# Side chains at the interface: a minibinder for a CadC family regulator

The target is a CadC family transcriptional regulator from Enterobacterales, possibly a single domain of it.

Target sequence: MTQNPRKLDHHLYGYCIGDNLEFRISPALLVNTLTGISIRLRPTMARLLSYILNHSDERMIEDEKIMRDVFENYGLKCNKQRLWQAINSLKKTLAKCGFSRFIIYRVNNNGFLISNVRIGMLLCYALNSSHLEMFETAKPEKHDQQI

Starting 69-residue minibinder: SITEEELRKLFISSNRFHRDRFKRNLKRVKKSKLSGKEKKKLIKRIRKVFILLIKQNIRDFKILLKILQ

Predicted starting complex, target first:
């Protein structure tokens, strides 16, 4: 466990999925850097993909945790059937972006495992969340204005 | 706290990663069995994506520099 979260938080802005896919979290975008295909993701699909990638080194990502953290905490009802349909939709979305390799495995009828792929985190440095909130509430002017 | 010099090093490293991947992908396209016309279209799309990702990195770097003052 790294110690020093107070002064500088690493800002996770995306993931590398295998050699050629990049998922950027905000705005939610899935990009194939070899083919140039890009797909915007709806919020729930982006949360699902983010969650799975963030837990990709776990031996099992439990159904209950996905249903709670991706769906229920955002006001959406979810059961195992809807979770399976969402996972299948995610697989189809990856395939549309040119990534058809089988990487999401069912485990013990209670969870999923990510395997057969390298997952990299794309980080930059940012101040803690309170500092980021101050920045986000500032009017987002562009360079066409003065600084 | 992070210094401006450390932030610049991280920014350079991130851009190098994206540039190196872009170069590798160009080589793969050039070695492919696609027609010359298809290769040109694909290279244009790959370059557009690379530029998009670099512009986002520049935007993020400028934001972080302002926070450091």
């Amino acid at each position: 466990m790294t110690q020093n979260p107070r002064k500088l938080d690493h800002h996770l802005y995306g993931y590398c999925i295998g050699d050629n896919l990049e998922f950027r979290i905000s705005p939610a975008l899935l990009v194939n850097t070899l083919t140039g295909i890009s797909i915007r993701l709806r919020p729930t699909m982006a949360r699902l993909l983010s969650y799975i990638l963030n837990h990709s080194d776990e031996r099992m990502i439990e159904d209950e945790k996905i249903m709670r953290d991706v769906f229920e905490n955002y006001g959406l009802k979810c059961n195992k059937q809807r979770l399976w349909q969402a996972i299948n939709s995610l697989k189809k979305t990856l395939a549309k972006c040119g990534f058809s390799r089988f990487i999401i495995y069912r485990v013990n009828n209670n969870g999923f495992l990510i395997s057969n792929v390298r997952i990299g985190m794309l980080l930059c440095y940012a101040l803690n969340s309170s500092h980021l909130e101050m920045f986000e509430t500032a009017k987002p002017e562009k360079h066409d204005q003065q600084i | 706290s992070i210094t401006e010099e450390e932030l610049r090093k991280l920014f350079i490293s991130s851009n190098r990663f994206h540039r190196d991947r872009f170069k590798r992908n160009l080589k793969r396209v050039k070695k492919s069995k696609l027609s010359g016309k298809e290769k040109k279209k694909l290279i244009k799309r790959i370059r557009k994506v690379f530029i998009l990702l670099i512009k986002q990195n520049i935007r993020d770097f400028k934001i972080l520099l302002k926070i450091l003052q």

The site consists mostly of target strands and loops, spanning H11 to S38 and L122 to L132. Every structure and outcome here comes from computer prediction, with nothing measured in an assay. Each mutant is compared with the parent sequence, meaning the best design up to that point.

## 1. Q56R

Would you expect Q56R to destabilise the binder–target complex? Yes, the complex is likely destabilised. The replacement puts a positive charge on the binder's second helix. Neither the starting design nor the mutant can be placed reliably on the target, so contacts offer no explanation.

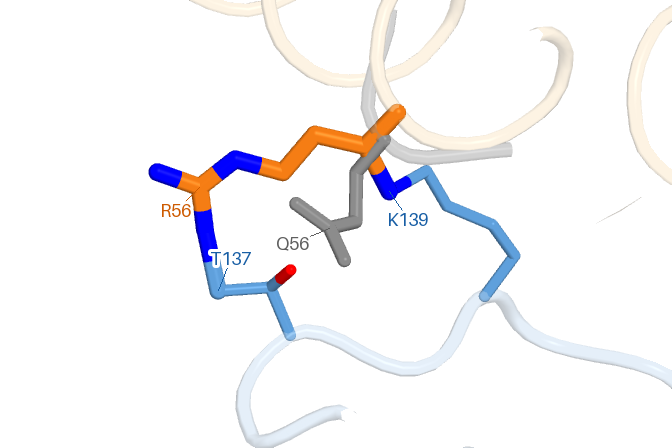
Q56R near target T137 and K139, with the old side chain in gray, the new one in orange and target residues in blue. Dashes in these pictures mark polar contacts in a single prediction; the text goes by what most predictions agree on, which may be fewer bonds.

## 2. R21N/L53R

Does R21N/L53R compromise recognition of the target? Yes, predicted recognition suffers. The first helix loses a charge and the second trades a hydrophobic residue for a charged one. With the placement still uncertain, neither can be singled out.

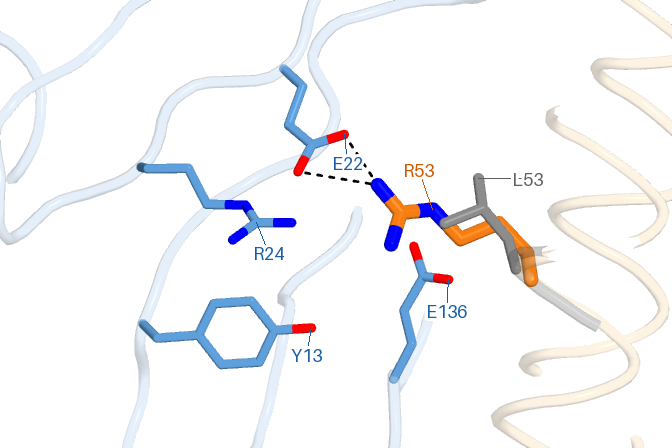
L53R with target Y13, E22, R24 and E136.

## 3. L42D

Would you keep the L42D mutant or drop it? Drop it; predicted binding weakens. A short acid replaces leucine in the second helix, but there is no dependable model of the interface to show why that matters.

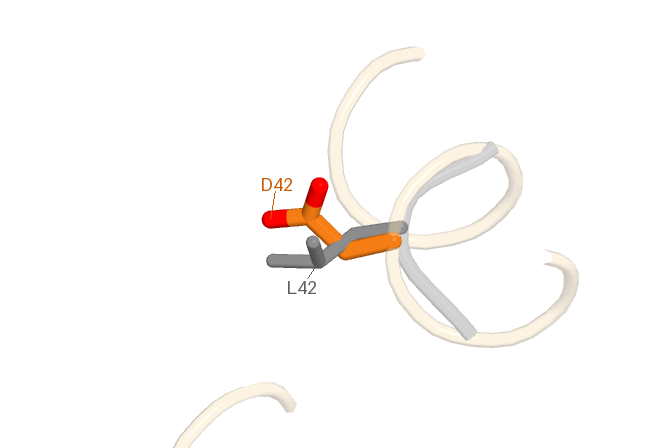
L42D, with no target residue near enough to draw.

## 4. R45Q/V49I

Would you expect R45Q/V49I to destabilise the complex? Yes, it is likely less stable. The second helix loses a charge and gains a little bulk. The binder's position remains unresolved, and so does the cause.

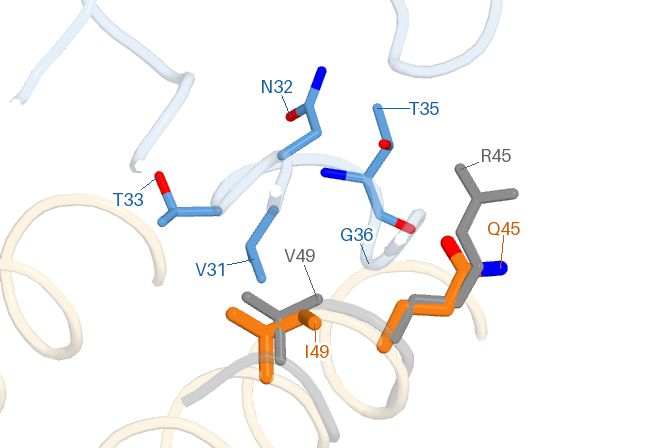
R45Q/V49I beside target V31, T33, T35 and G36.

## 5. L42Q

Does L42Q compromise recognition? No, predicted recognition improves. The binder now takes up a credible position, with Q42 hydrogen-bonding to the backbone of target L34. Glutamine's amide can donate a hydrogen bond, which neither leucine nor aspartate can, and this may help locate the second helix. L42Q joins the parent sequence.

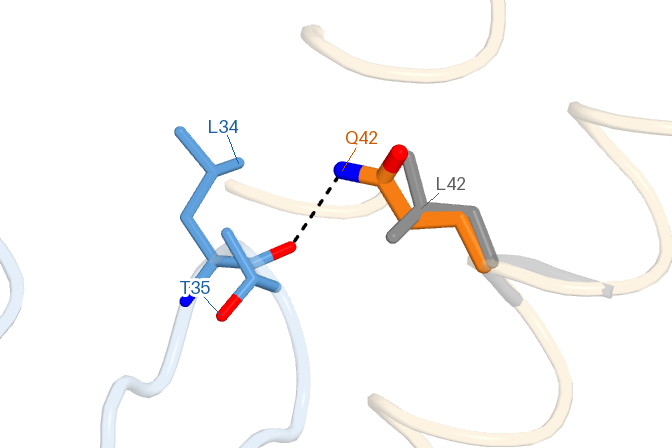
L42Q next to target L34 and T35.

## 6. Q56I

Would you keep Q56I or drop it? Keep it; predicted binding improves greatly. Q56 lay against target R24 and hydrogen-bonded to it. In the mutant the binder shifts, and I56 rests on target P27.

Proline's ring offers a nonpolar surface, which plausibly suits isoleucine better than a polar side chain. Arginine's poorer showing here is consistent with that, though it came before L42Q. The parent sequence now carries L42Q/Q56I.

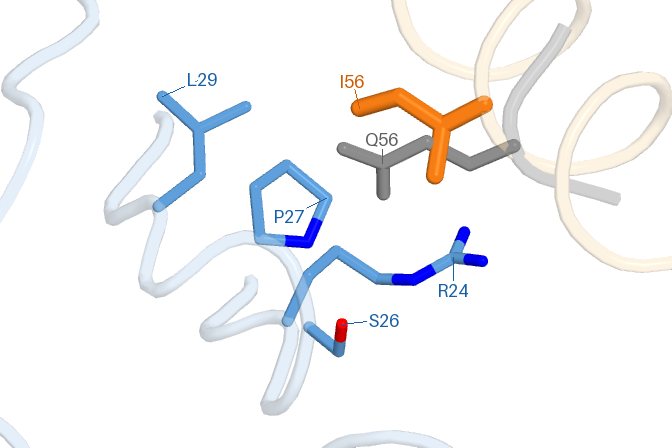
Q56I among target R24, S26, P27 and L29.

## 7. D60Q

Would you expect D60Q to destabilise the complex? Yes, it is likely much less stable. Binder D60, in the second helix, formed a salt bridge with target R24, whereas neutral Q60 only grazes R24 and target Y13. The binder shifts and its I46 leaves target T35. A new hydrogen bond from binder H18 to R24 apparently cannot make up for the lost charge pair.

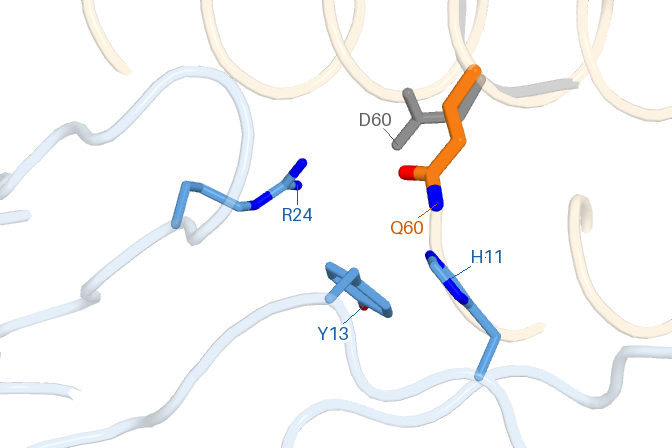
D60Q with target H11, Y13 and R24.

## 8. F17L/L53Y

Does F17L/L53Y compromise recognition? Yes, predicted recognition falls sharply. Binder F17, on the first helix, sat against target L122, and binder L53 lay across target E22 and R24. The mutant has no reliable placement. Leucine may be too small at one position or tyrosine too bulky at the other; the pair cannot tell us which.

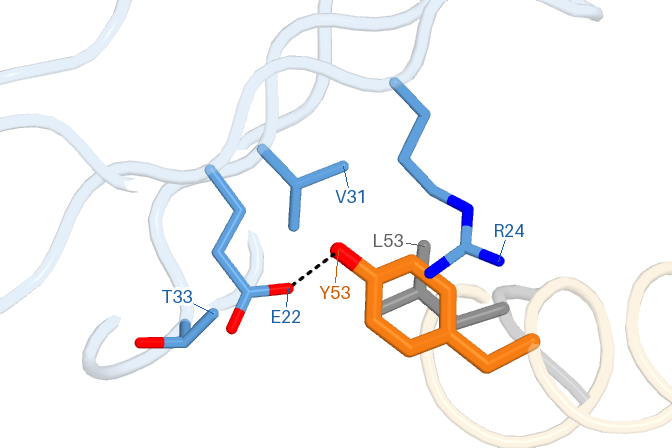
L53Y facing target E22, R24, V31 and T33.

## 9. R16K/H18E

Would you keep R16K/H18E or drop it? Keep it; predicted binding improves. In the first helix, neither R16 nor K16 holds a lasting target contact. Binder H18 leaned on target Y13 and hydrogen-bonded to target E22. E18 instead forms a salt bridge with target R24, despite sitting near the like charge of E22.

Binder D60 gives up its own bridge to R24, while binder F17 gains target L132 and binder V49 gains target T33. The new charge pair is a plausible contributor, but H18E is not tested alone. Both replacements enter the parent sequence.

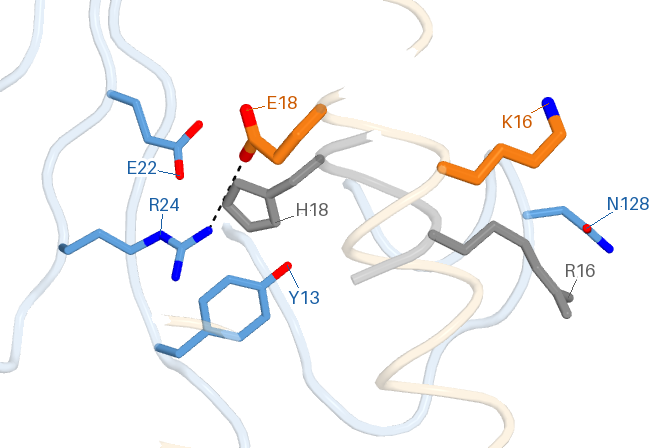
R16K/H18E with target Y13, E22, R24 and N128.

## 10. L26I/D60Q

Would you expect L26I/D60Q to destabilise this new complex? Yes, destabilisation is likely. Binder position 26, in the first helix, makes no persistent target contact with either side chain. D60 now only brushes target R24 and S26, and Q60 is similarly tentative with target Y13 and R24. The binder shifts and its F17 loses target L132, though either replacement could be responsible.

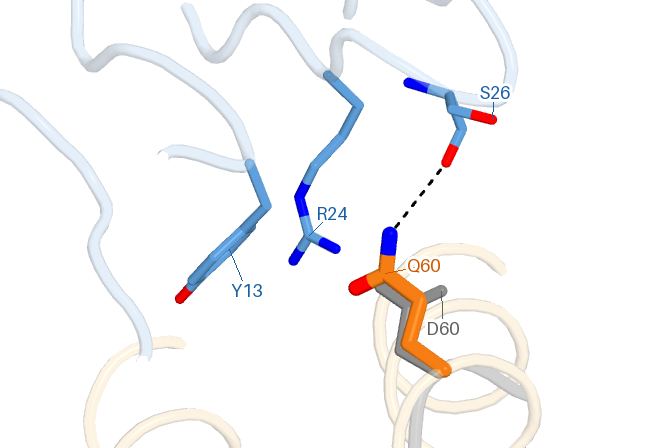
D60Q near target Y13, R24 and S26.

## 11. K30R/D60Q

Does K30R/D60Q compromise recognition? Yes, predicted recognition declines. K30R preserves a first-helix charge that has no regular partner on the target. Q60 exchanges D60's light contacts for packing against target Y13, and the binder moves. This mutant and the previous one share D60Q, which casts suspicion on it without isolating it.

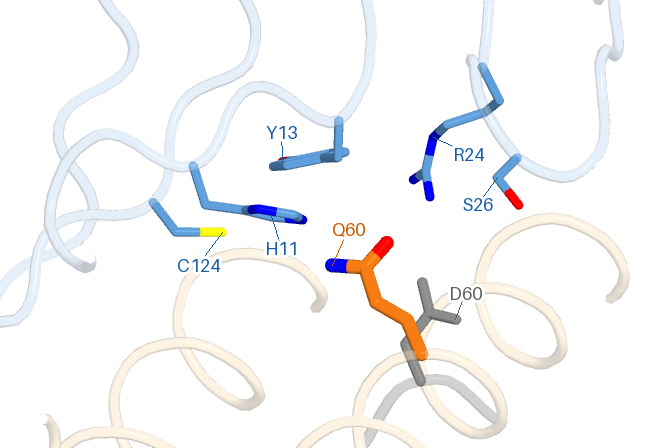
D60Q with target H11, Y13, R24, S26 and C124.

## 12. I46A

Would you keep I46A or drop it? Drop it; predicted binding suffers. From the second helix, I46 covered target L34 and T35, but alanine scarcely reaches target T33 and L34. Binder Q42 also loses its backbone hydrogen bond, and binder F17 loses target L132. Isoleucine's bulk seems to support contacts beyond its own.

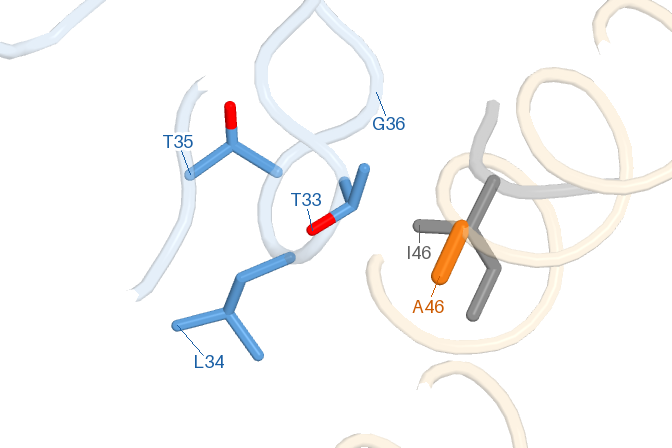
I46A beside target T33, L34, T35 and G36.

## 13. N57P

Would you expect N57P to destabilise the complex? Yes, it is likely destabilised severely. Binder N57 hydrogen-bonded to target R24, while P57 meets target Y13 in a shifted arrangement. Binder L10 loses target C124, although new hydrogen bonds link binder N25 to target N20 and the binder's L53 backbone to R24. Proline lacks both asparagine's amide and a backbone NH, so it probably disturbs the second helix as well as removing a contact.

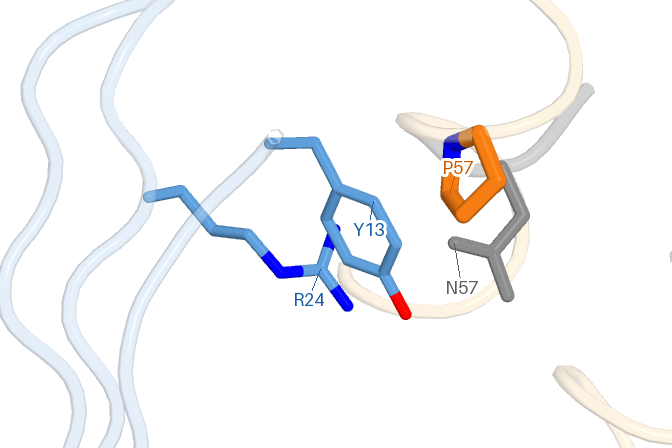
N57P with target Y13 and R24.

## 14. D60Q

Does D60Q alone compromise recognition, now that the parent sequence has E18? Yes, predicted recognition worsens. Again Q60 settles against target Y13 and the binder shifts. This replacement could therefore account for the losses in mutants 10 and 11.

The penalty is smaller than in mutant 7, when D60 held the salt bridge. D60's faint contacts hardly explain what remains, but its charge may still be useful near target R24.

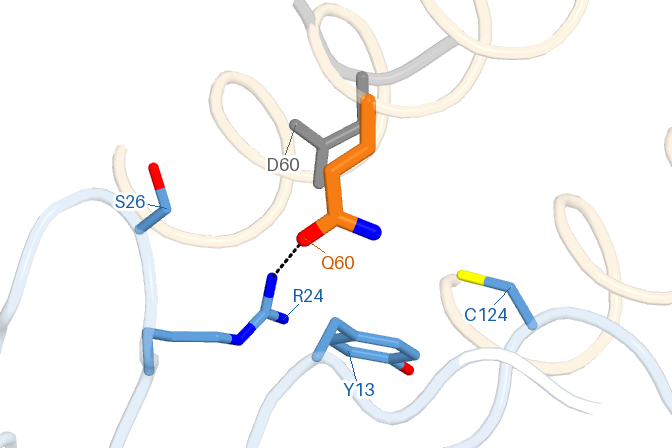
D60Q among target Y13, R24, S26 and C124.

## 15. N25M/R59Q

Would you keep N25M/R59Q or drop it? Drop it; predicted binding is far weaker. Binder N25, on the first helix, hydrogen-bonded to the side chain and backbone of target T33 and touched target L34. Binder R59, on the second, bonded to the side chain and backbone of target S26.

The mutant can no longer be positioned with confidence. Methionine cannot reproduce asparagine's polar bonds, and glutamine has less reach than arginine, so both may contribute.

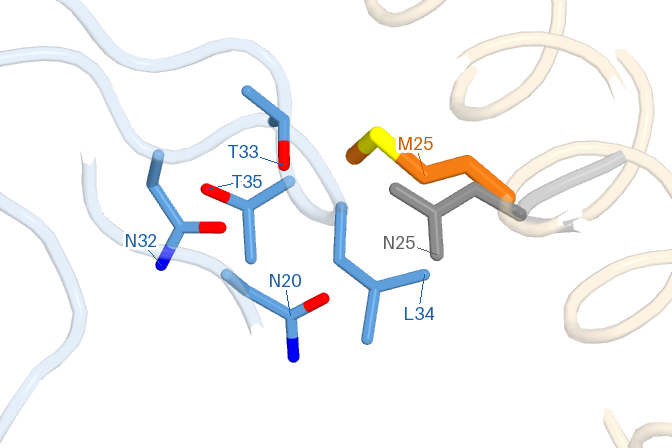
N25M with target N20, N32, T33, L34 and T35.

## 16. R21G/R59Q

Would you expect R21G/R59Q to destabilise the complex? Yes, it is likely less stable. Binder R21 formed a salt bridge with target E22 and lay along target T33. Neither G21 nor Q59 maintains a target contact, and glycine may also loosen the first helix.

As the binder shifts, its L10 reaches target H11, its D60 regains the R24 bridge, and its S14 trades a hydrogen bond to target Y13 for packing. The milder loss than in mutant 15 hints that N25M was costly there.

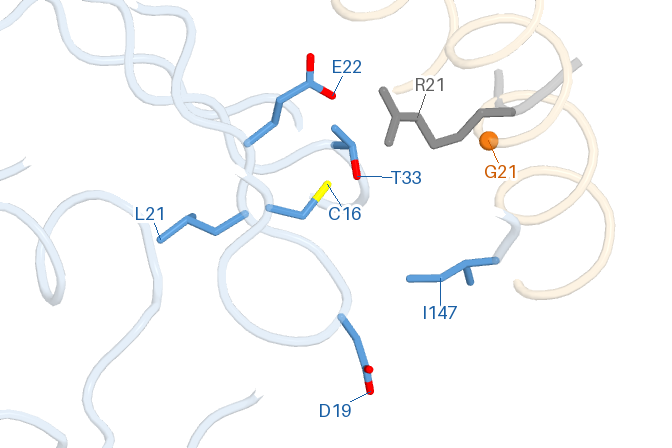
R21G with target C16, D19, L21, E22 and T33.

## 17. I2T/S14W

Does I2T/S14W compromise recognition? Yes, predicted recognition suffers. I2, in the binder's opening loop, touched target H11, and T2 lets go. In the first helix, W14 presses against target Y13 where S14 made a hydrogen bond.

The binder shifts, parting its F17 from target L132 and its E18 and L53 from target R24, although D60 recovers its bridge. Tryptophan may be too large here, but I2T could share the blame.

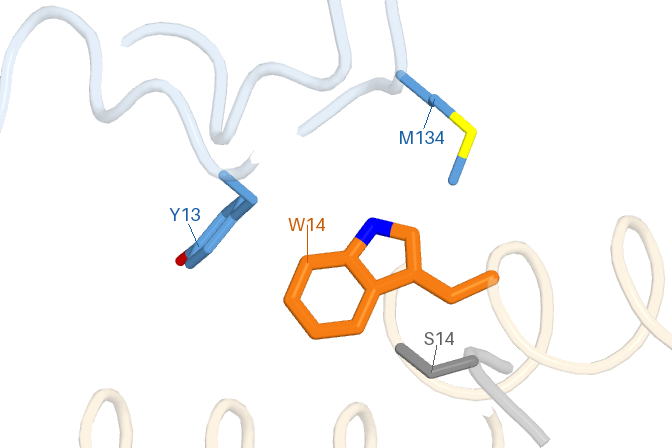
S14W beside target Y13 and M134.

## 18. Q42E

Would you keep Q42E or drop it? Drop it; predicted binding falls steeply. Q42's hydrogen bond to the backbone of target L34 disappears, E42 finds no stable partner, and the binder adopts a different orientation. Glutamate has nearly glutamine's shape, but is charged and lacks the donating NH₂. Together with the leucine and aspartate results, this suggests the position needs a neutral hydrogen-bond donor.

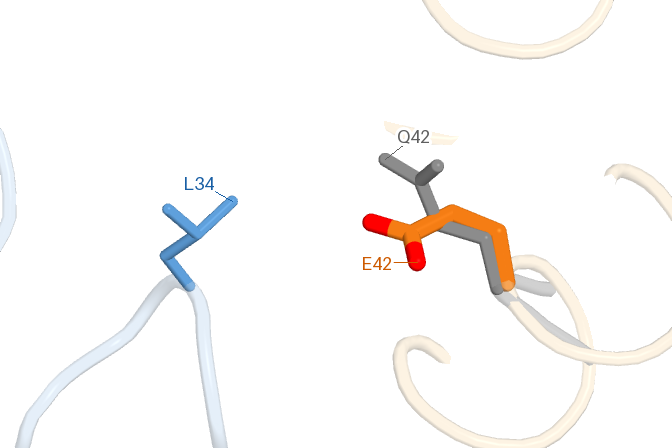
Q42E near target L34.

## What this target wants from a binder

The best design is mutant 9, carrying R16K/H18E/L42Q/Q56I. It has a confidently modelled interface and is predicted to bind far better than the start.

Final sequence: SITEEELRKLFISSNKFERDRFKRNLKRVKKSKLSGKEKKKQIKRIRKVFILLIKINIRDFKILLKILQ

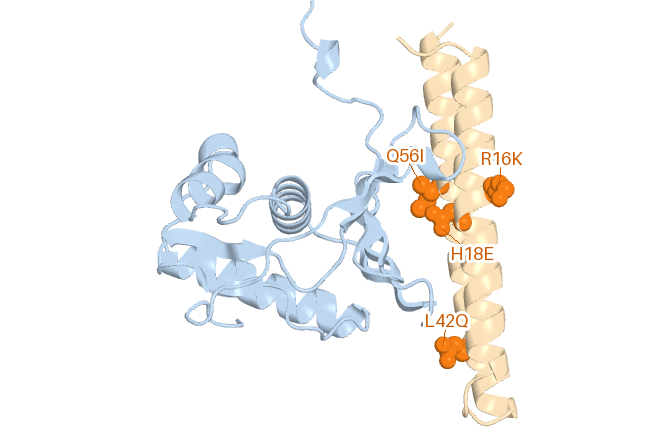
The final complex, with the target in pale blue, the binder in pale orange and side chains that differ from the start as orange spheres.

Single replacements give the firmest guidance. The predictions favor glutamine at binder position 42 for the backbone of target L34, and sizeable hydrophobic side chains at 46 for target L34 and T35 and at 56 for target P27. Near target R24, they favor asparagine at 57 and an acid at 60.

Paired replacements give less certain support for binder E18 and R21, which complement the charges of target R24 and E22. The same caution applies to binder N25 and R59, which hydrogen-bond to target T33 and S26, and to binder F17 and L53, which pack against target L122 and R24 respectively.

The predictions argue against an acid at binder position 42, alanine at 46, proline at 57 and glutamine at 60, and more tentatively against added bulk at 14 or 53.